Q: The target is a metal dependent phosphohydrolase from a Bacillota bacterium, with this sequence: MLGPDMIFKAIEFAARAHTGQNRKGTKIPYIVHPLGVAKVLIDHGSPDYLVAAGILHDTTEDTPVTLEQITETFGPRIAELVKDSSEPDKSKKWEDRKKHTIEQLETISNEAVILALADKLDNIRAIREDLERSGESVWKRFNAPKDQQKWYYESLVRVISSRLTDEHSMPMLNLFRQEVTRVFGL

The starting minibinder has this sequence: MSEKKKRREEIKKKAREEFPGMDLESFFEVLDRLADDDGDDYNEAFDAVYDILARLDRRMKRRR

Here is the predicted structure of the unmutated complex.
Amino acid sequence: MLGPDMIFKAIEFAARAHTGQNRKGTKIPYIVHPLGVAKVLIDHGSPDYLVAAGILHDTTEDTPVTLEQITETFGPRIAELVKDSSEPDKSKKWEDRKKHTIEQLETISNEAVILALADKLDNIRAIREDLERSGESVWKRFNAPKDQQKWYYESLVRVISSRLTDEHSMPMLNLFRQEVTRVFGL
Amino acid sequence: MSEKKKRREEIKKKAREEFPGMDLESFFEVLDRLADDDGDDYNEAFDAVYDILARLDRRMKRRR
């Protein structure tokens, strides 16, 4: 399965998996986030399998979809990328889960780091847009206060910057830095 | 017809006009899936999928 068929198959699969899910505290269908990740990856020039992995990245974490189902439908490479994007234990405290995410970024493949960067860029853009619309009340929608969110995003900038040092990655990384500064700094 | 379903058909018509050389069946299946969702803010999802279609069309033209 190649090209646009793979990407639209991934979108249809993810839309089905995330049916009835909304962005936290809104009526926006959750699928908007995986679609935003796909847009970032396409603009970066990512290969179609990485775009598809970005679309699918939350399916095993947030839905009954299994890695076996991803492997059968999209192949082992996409399944590995989805696995590397997933938190292994959602029952842990917010801070412990985010520390684990930061640790994972030190060791996973460069493509998985690119996917993570696209994911976090879409997340921080959504926060910036919500701040512009609704002001600081946006922070009430999160499980952790603004100061912990700031620590998390600044940590993401640091670790992703240490992993992605090539010229091709710089535009996306610079966009992420800019958005983090817009949301948390001056 | 509901407002969401009218918007879906409008987007299908627009896509046929803007991307006449593309196979749009997969894109239409995605729009149909999204139209069945109970979300109130469906326009963001429709717009996001349309933006992906446009990006993929541009990528395909570069490969030719």
């Amino acid at each position: 399965m190649l090209g646009p068929d793979m990407i639209f198959k991934a979108i249809e699969f993810a839309a089905r998996a995330h049916t009835g899910q909304n962005r936290k505290g809104t009526k926006i269908p959750y699928i908007v986030h995986p679609l935003g990740v796909a847009k970032v990856l396409i603009d970066h020039g990512s290969p179609d399998y990485l775009v598809a992995a970005g679309i699918l990245h939350d399916t095993t974490e947030d839905t009954p979809v299994t890695l076996e189902q991803i492997t059968e439908t999209f192949g082992p490479r996409i399944a590995e990328l989805v696995k590397d994007s997933s938190e292994p234990d959602k029952s842990k405290k917010w801070e412990d889960r985010k520390k684990h995410t930061i640790e994972q970024l030190e060791t996973i493949s460069n493509e998985a780091v690119i996917l993570a960067l696209a994911d976090k860029l879409d997340n921080i853009r959504a926060i910036r847009e919500d701040l512009e619309r609704s002001g600081e009340s946006v922070w009430k929608r999160f499980n952790a206060p603004k100061d912990q969110q700031k620590w998390y995003y600044e940590s993401l900038v640091r670790v992703i910057s240490s992993r992605l040092t090539d010229e091709h990655s710089m535009p996306m990384l610079n966009l992420f830095r800019q958005e983090v500064t817009r949301v948390f700094g001056l | 017809m509901s407002e969401k379903k009218k918007r879906r058909e409008e987007i299908k018509k627009k896509a046929r006009e803007e991307f006449p050389g593309m196979d749009l069946e997969s894109f239409f299946e995605v729009l149909d899936r999204l139209a069945d969702d109970d979300g109130d803010d469906y326009n963001e999802a429709f717009d996001a999928v349309y933006d992906i279609l446009a990006r993929l069309d541009r990528r395909m033209k570069r490969r030719r």

A: All structures and changes in binding discussed here are computed predictions, unconfirmed by measurement.

Q: Can the first candidate, with the binder mutation E44Y, out-bind the starting design?

A: No, it is predicted to fall short. Glu44, in the binder's third helix, rests against target Ile28. Tyrosine keeps that contact without gaining a steady new partner, while binder Asp40 loses target Lys27. The starting sequence remains the working design.

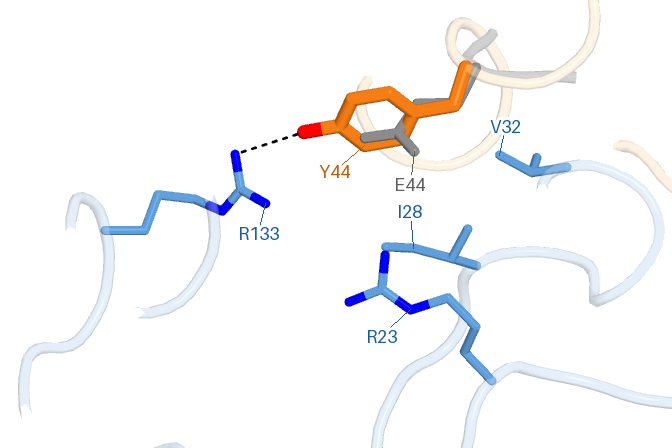
E44Y, with the old side chain gray, the new one orange, and target residues including Ile28 and Val32 blue. The close-ups each come from a single predicted structure, whose polar contacts are dashed; a bond that most other predictions lack is treated as absent in the text.

Q: Is A45L a gain, a loss or neutral for binding?

A: A large predicted loss, so it is dropped. Binder Ala45, in helix 3, lightly brushes target Pro29, Ile31, Val32 and Leu35, and leucine makes no firmer contact. Despite some gains elsewhere, binder Ser26, Val30 and Arg33 lose their packing against target Phe8, Ile11 and Arg16, respectively. The extra bulk may disturb how helix 2 sits.

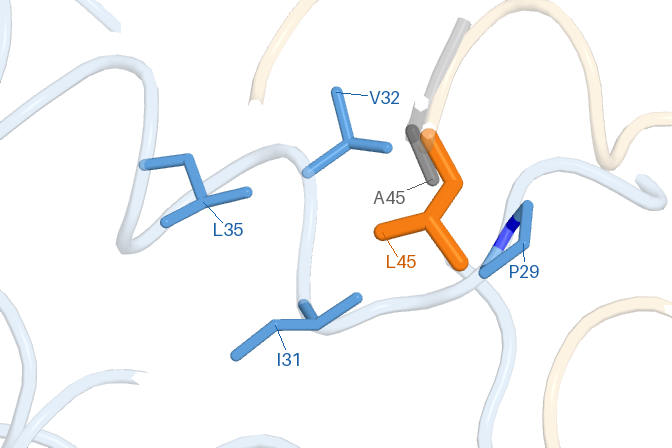
A45L beside target Pro29, Ile31, Val32 and Leu35.

Q: What does M60E do to binding?

A: Predicted binding becomes stronger, and this candidate becomes the working design. Binder Met60, late in helix 3, lies against target Pro4, whereas glutamate has no lasting partner. Binder Arg59 also loses its hydrogen bond to the backbone of target Ser46, and binder Arg63 its salt bridge to target Asp48. The contacts do not explain the gain, though glutamate may suit an exposed site near the binder's positively charged tail.

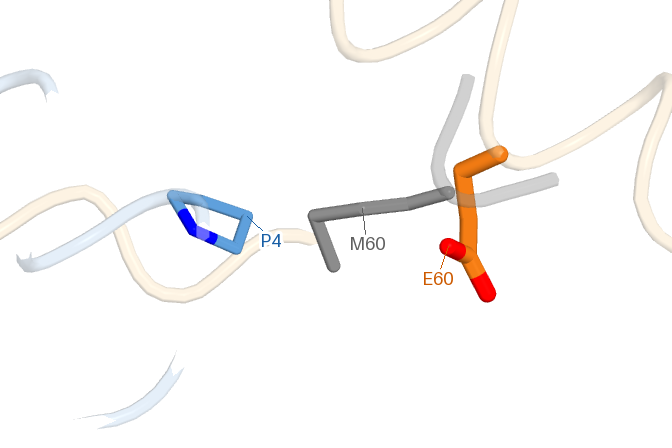
M60E beside target Pro4.

Q: Do S26E, R33K and L53Q together cost us any binding?

A: Yes, predicted binding falls sharply, and none is kept. In helix 2, binder Ser26 gives up a hydrogen bond to target Asp5 and contact with target Phe8, and its replacement puts a negative charge near target Glu12. Binder Lys33 keeps neither arginine's salt bridge to that glutamate nor its packing against target Ala15 and Arg16. In helix 3, polar Gln53 only grazes the target Phe8 ring that leucine rests on. Any of these could contribute.

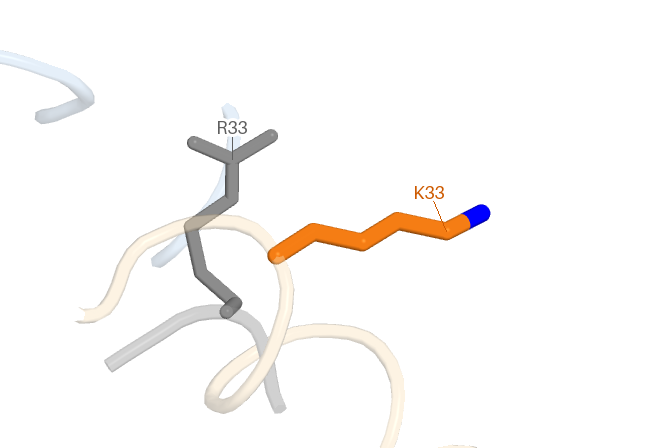
R33K, with the old binder laid onto the new pose and no target residue close enough to draw.

Q: Can the L34I candidate out-bind the working design?

A: No, the prediction is a tie, so leucine stays. Binder Leu34, in helix 2, only skims target Ala15 and Ile31, and isoleucine makes no consistent contact. In this pose there seems little to lose there.

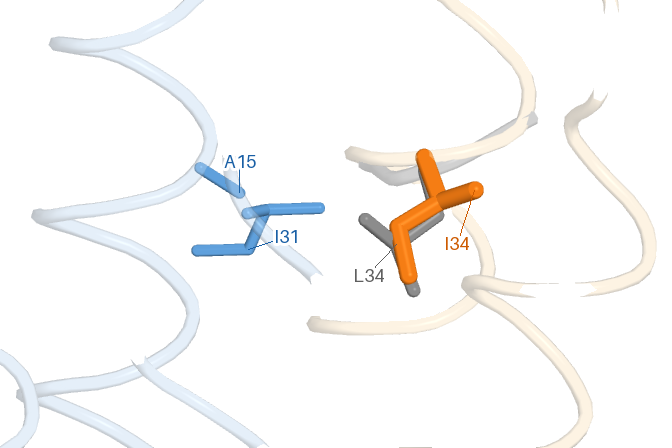
L34I beside target Ala15 and Ile31.

Q: How would you label I52V: gain, loss or neutral?

A: A predicted loss, so isoleucine stays. Binder Ile52, in helix 3, touches target Ile11, Leu35 and Lys39. Valine, one carbon smaller, no longer reaches Ile11, and binder Val30 loses target Phe8. This pose appears to need the longer side chain to cover the hydrophobic surface.

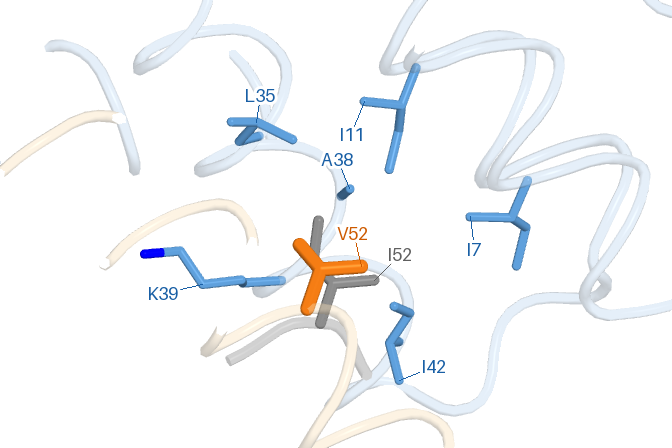
I52V among target residues including Ile11, Leu35 and Lys39.

Q: What happens to binding with F27M, L34I and E44Y combined?

A: It is predicted to strengthen, and all three enter the working design. The binder shifts its pose. Where its Phe27 in helix 2 meets only target Phe8, flexible Met27 also reaches target Ile11 and Glu12, with a backbone hydrogen bond to the latter. Binder Ile34 settles against target Ala15, and binder Tyr44 lies on target Ile28 and Pro29, where glutamate meets Ile28 and Val32.

Target Phe8 trades binder Ser26 and Val30 for Met22 and Leu24, and that serine now hydrogen-bonds to target Glu12. Since L34I alone ties and E44Y alone loses, it is tempting to credit F27M, but the mutations may depend on one another.

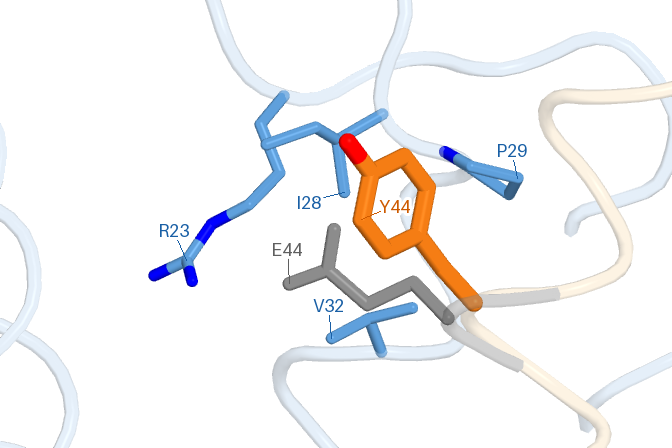
E44Y beside target Arg23, Ile28, Pro29 and Val32.

Q: Is there a binding cost to R8L, S26G and A45L together?

A: Yes, a large predicted one, and the set is discarded. Binder position 8, in helix 1, stays out of the interface with either residue. Binder Gly26 lacks serine's hydrogen bond to target Glu12, while Leu45 presses against target Ala15 and Ile31. The pose moves, taking binder Met22 and Leu24 off target Phe8 and binder Met27 off target Ile11. Both candidates carrying A45L fare badly, which suggests crowding there, although this one cannot isolate it.

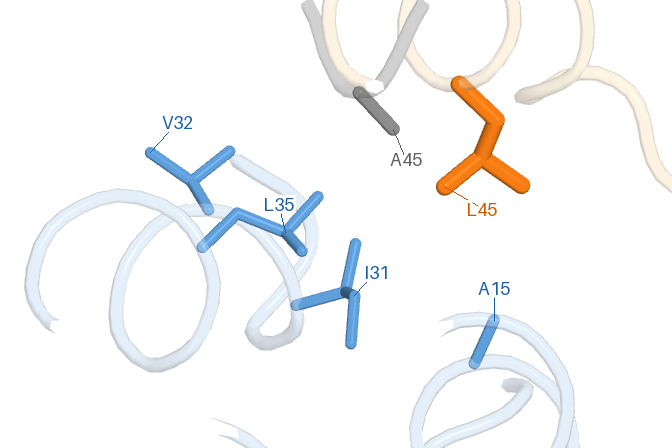
A45L beside target Ala15, Ile31, Val32 and Leu35.

Q: Can a candidate with S26L, L31V and L53W beat the working design?

A: No, it is predicted to fall far short and is set aside. Binder Leu26 exchanges the hydrogen bond to target Glu12 for contact with target Phe8. Also in helix 2, Val31 loses leucine's faint touch on target Ile11 and Ala15. Binder Trp53 still meets Phe8, but the pose changes and binder Met22 and Leu24 leave that ring. Larger side chains may be competing for space around it.

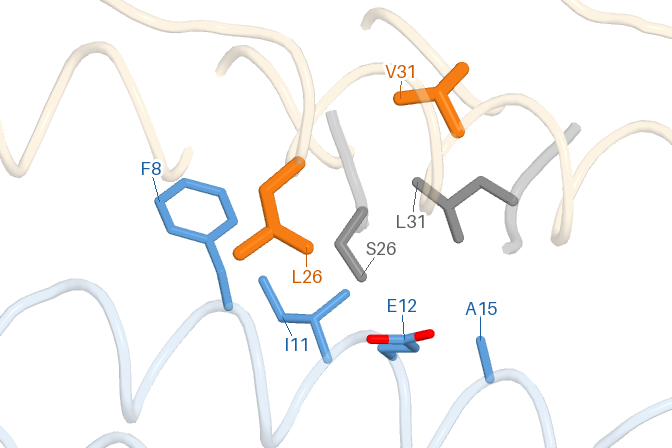
S26L and L31V with target Phe8, Ile11, Glu12 and Ala15.

Q: Is S26G alone a gain, a loss or neutral?

A: Neutral in the prediction, so serine stays. Without the hydroxyl, binder position 26 loses its hydrogen bond and only brushes target Glu12. That bond seems dispensable, which points further toward A45L in the earlier combination with R8L and S26G.

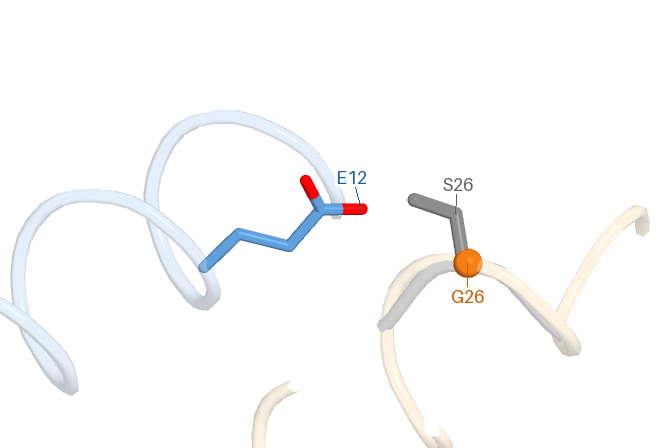
S26G beside target Glu12.

Q: What consequence does D41A have?

A: Predicted binding becomes much weaker, so aspartate stays. Binder Asp41, early in helix 3, lies against Lys27 in a target loop, whereas alanine touches target Pro29. Binder Tyr42 loses target Pro29 and Ile31, and binder Met27 loses its backbone hydrogen bond to target Glu12. An acidic side chain near the lysine may help position this end of the binder, although no salt bridge is modelled.

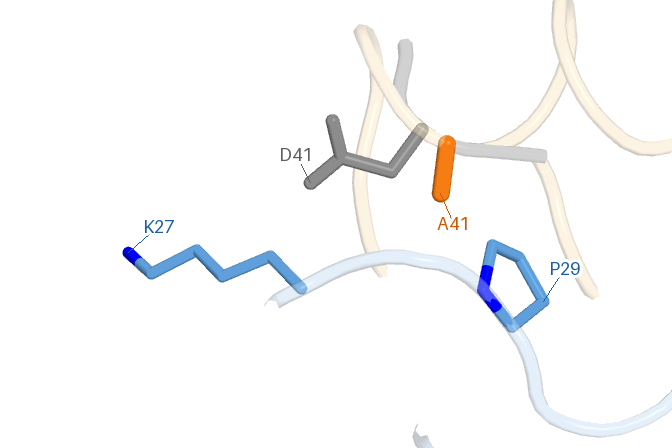
D41A beside target Lys27 and Pro29.

Q: Do we give up any binding with G21Y, M27N and R55E?

A: Yes, a great deal in the prediction, and none carries forward. Binder loop position 21 has no stable partner either way. Polar Asn27 keeps contact with target Phe8 and hydrogen-bonds to its backbone, but lacks methionine's reach to target Ile11 and Glu12. In binder helix 3, Glu55 loses contact with target Lys39 and replaces arginine's salt bridge to target Asp43 with a pairing of like charges. Lost packing and repulsion are both plausible causes.

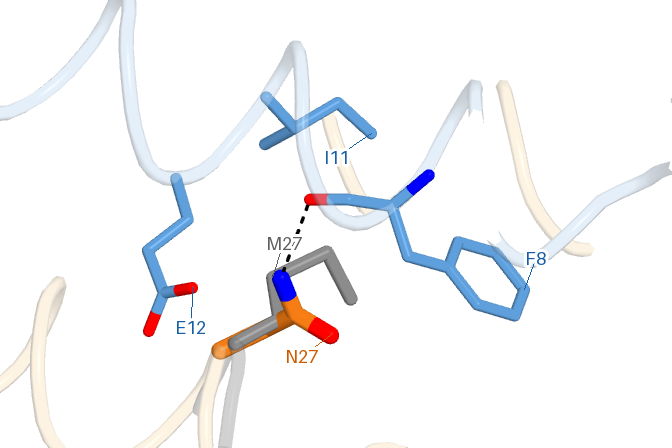
M27N beside target Phe8, Ile11 and Glu12.

Q: Can I52W out-bind the working design?

A: No, it is predicted to fall far short and is rejected. Binder Ile52 now sits against target Leu35 and Ala38. With tryptophan, the binder cannot be placed reliably, so its contacts are unknown. The ring may simply be too large for the site.

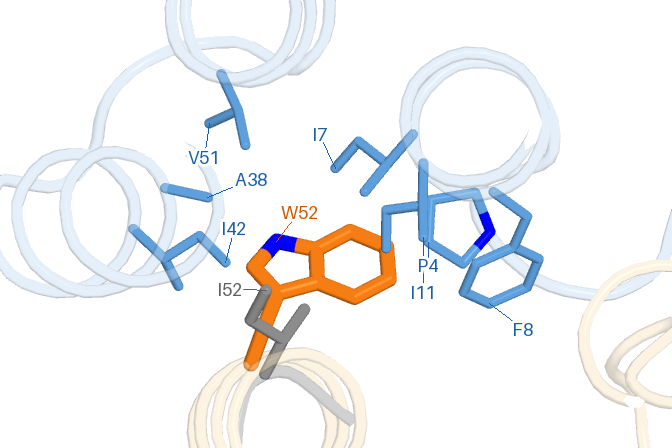
The I52W variant laid onto the earlier design's pose, with target residues including Ile7, Ile11, Ala38 and Ile42.

Q: Gain, loss or neutral for L24I, V49A and Y50D together?

A: Neutral, as computed, so the working design stands. Binder Ile24, in helix 2, preserves leucine's contact with target Phe8. In helix 3, Ala49 loosens valine's contact with target Leu35, and position 50 has no regular partner before or after. Binder Met27 and Val30 lose target Glu12, but binder Phe19 gains target Pro4 and Phe8, which may compensate.

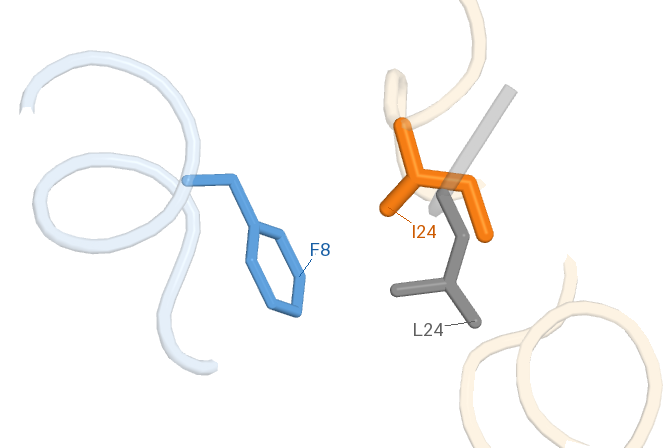
L24I beside target Phe8.

Q: What does I52V do to binding in the current working design?

A: Predicted binding is about unchanged, and isoleucine stays. Binder Val52 keeps target Leu35 and lets go of Ala38, while binder Asp41 loses target Lys27. Earlier, this mutation removes a contact with target Ile11, but in the current pose isoleucine already lacks it. That may be why shortening it now matters less.

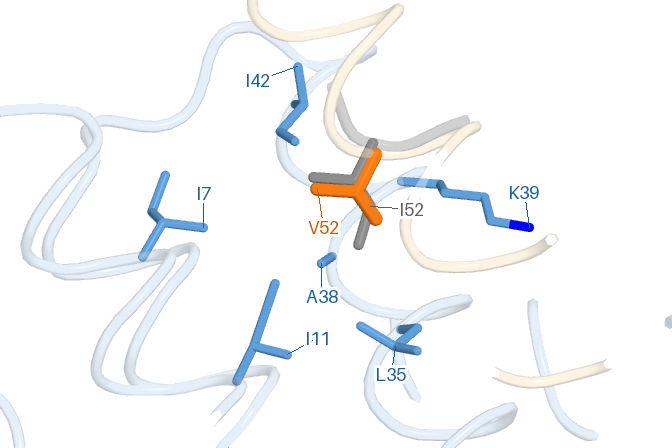
I52V among target residues including Ile11, Leu35 and Ala38.

Q: Does E9D cost us anything?

A: No, binding is predicted to hold, though the mutation is not adopted. Binder position 9 lies in helix 1, where neither acidic side chain engages the target.

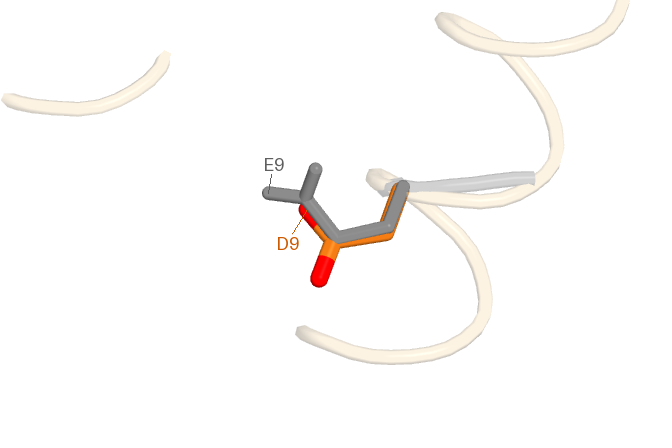
E9D, with no target residue close enough to draw.

Q: Which design comes out best overall?

A: The one carrying F27M, L34I, E44Y and M60E. It is predicted to bind far better than the start, and its interface is modelled with confidence. Its sequence is: MSEKKKRREEIKKKAREEFPGMDLESMFEVLDRIADDDGDDYNYAFDAVYDILARLDRREKRRR

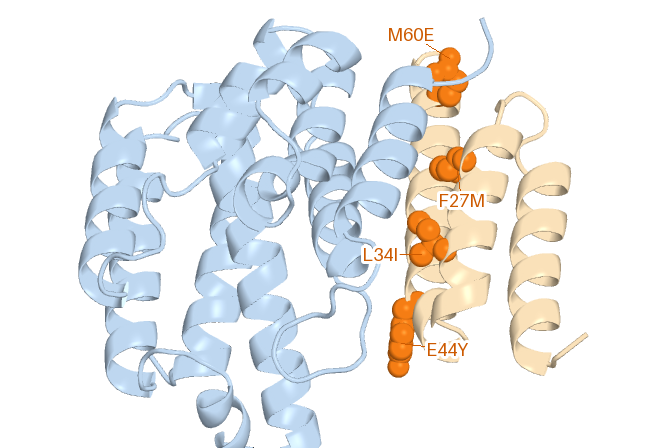
The final complex, with the target pale blue, the binder pale orange and side chains that differ from the start as orange spheres.

Q: What does this target want from a binder?

A: The predictions favor moderately sized hydrophobic side chains at the centre. Binder Met22, Leu24, Met27, Leu53 and Leu56 surround target Phe8, with Met27 extending to target Ile11. Binder Ala48, Val49 and Ile52 cover target Leu35, and binder Ile34 meets target Ala15.

At one edge, they favor binder Asp41 beside target Lys27, with binder Tyr42 and Tyr44 around target Pro29, although Tyr44 is favored only as part of a combination. Along helix 3, charges are complementary: binder Asp51, Arg55 and Arg59 pair with target Lys39, Asp43 and Asp48, respectively.

They disfavor leucine at binder position 45, tryptophan at 52 and alanine at 41. Less certainly, because those mutations come in groups, they disfavor acidic residues facing target Glu12 or Asp43, and polar or oversized replacements around target Phe8. They also favor retesting a mutation after the pose changes, since valine at binder position 52 is costly in one setting and tolerated in another.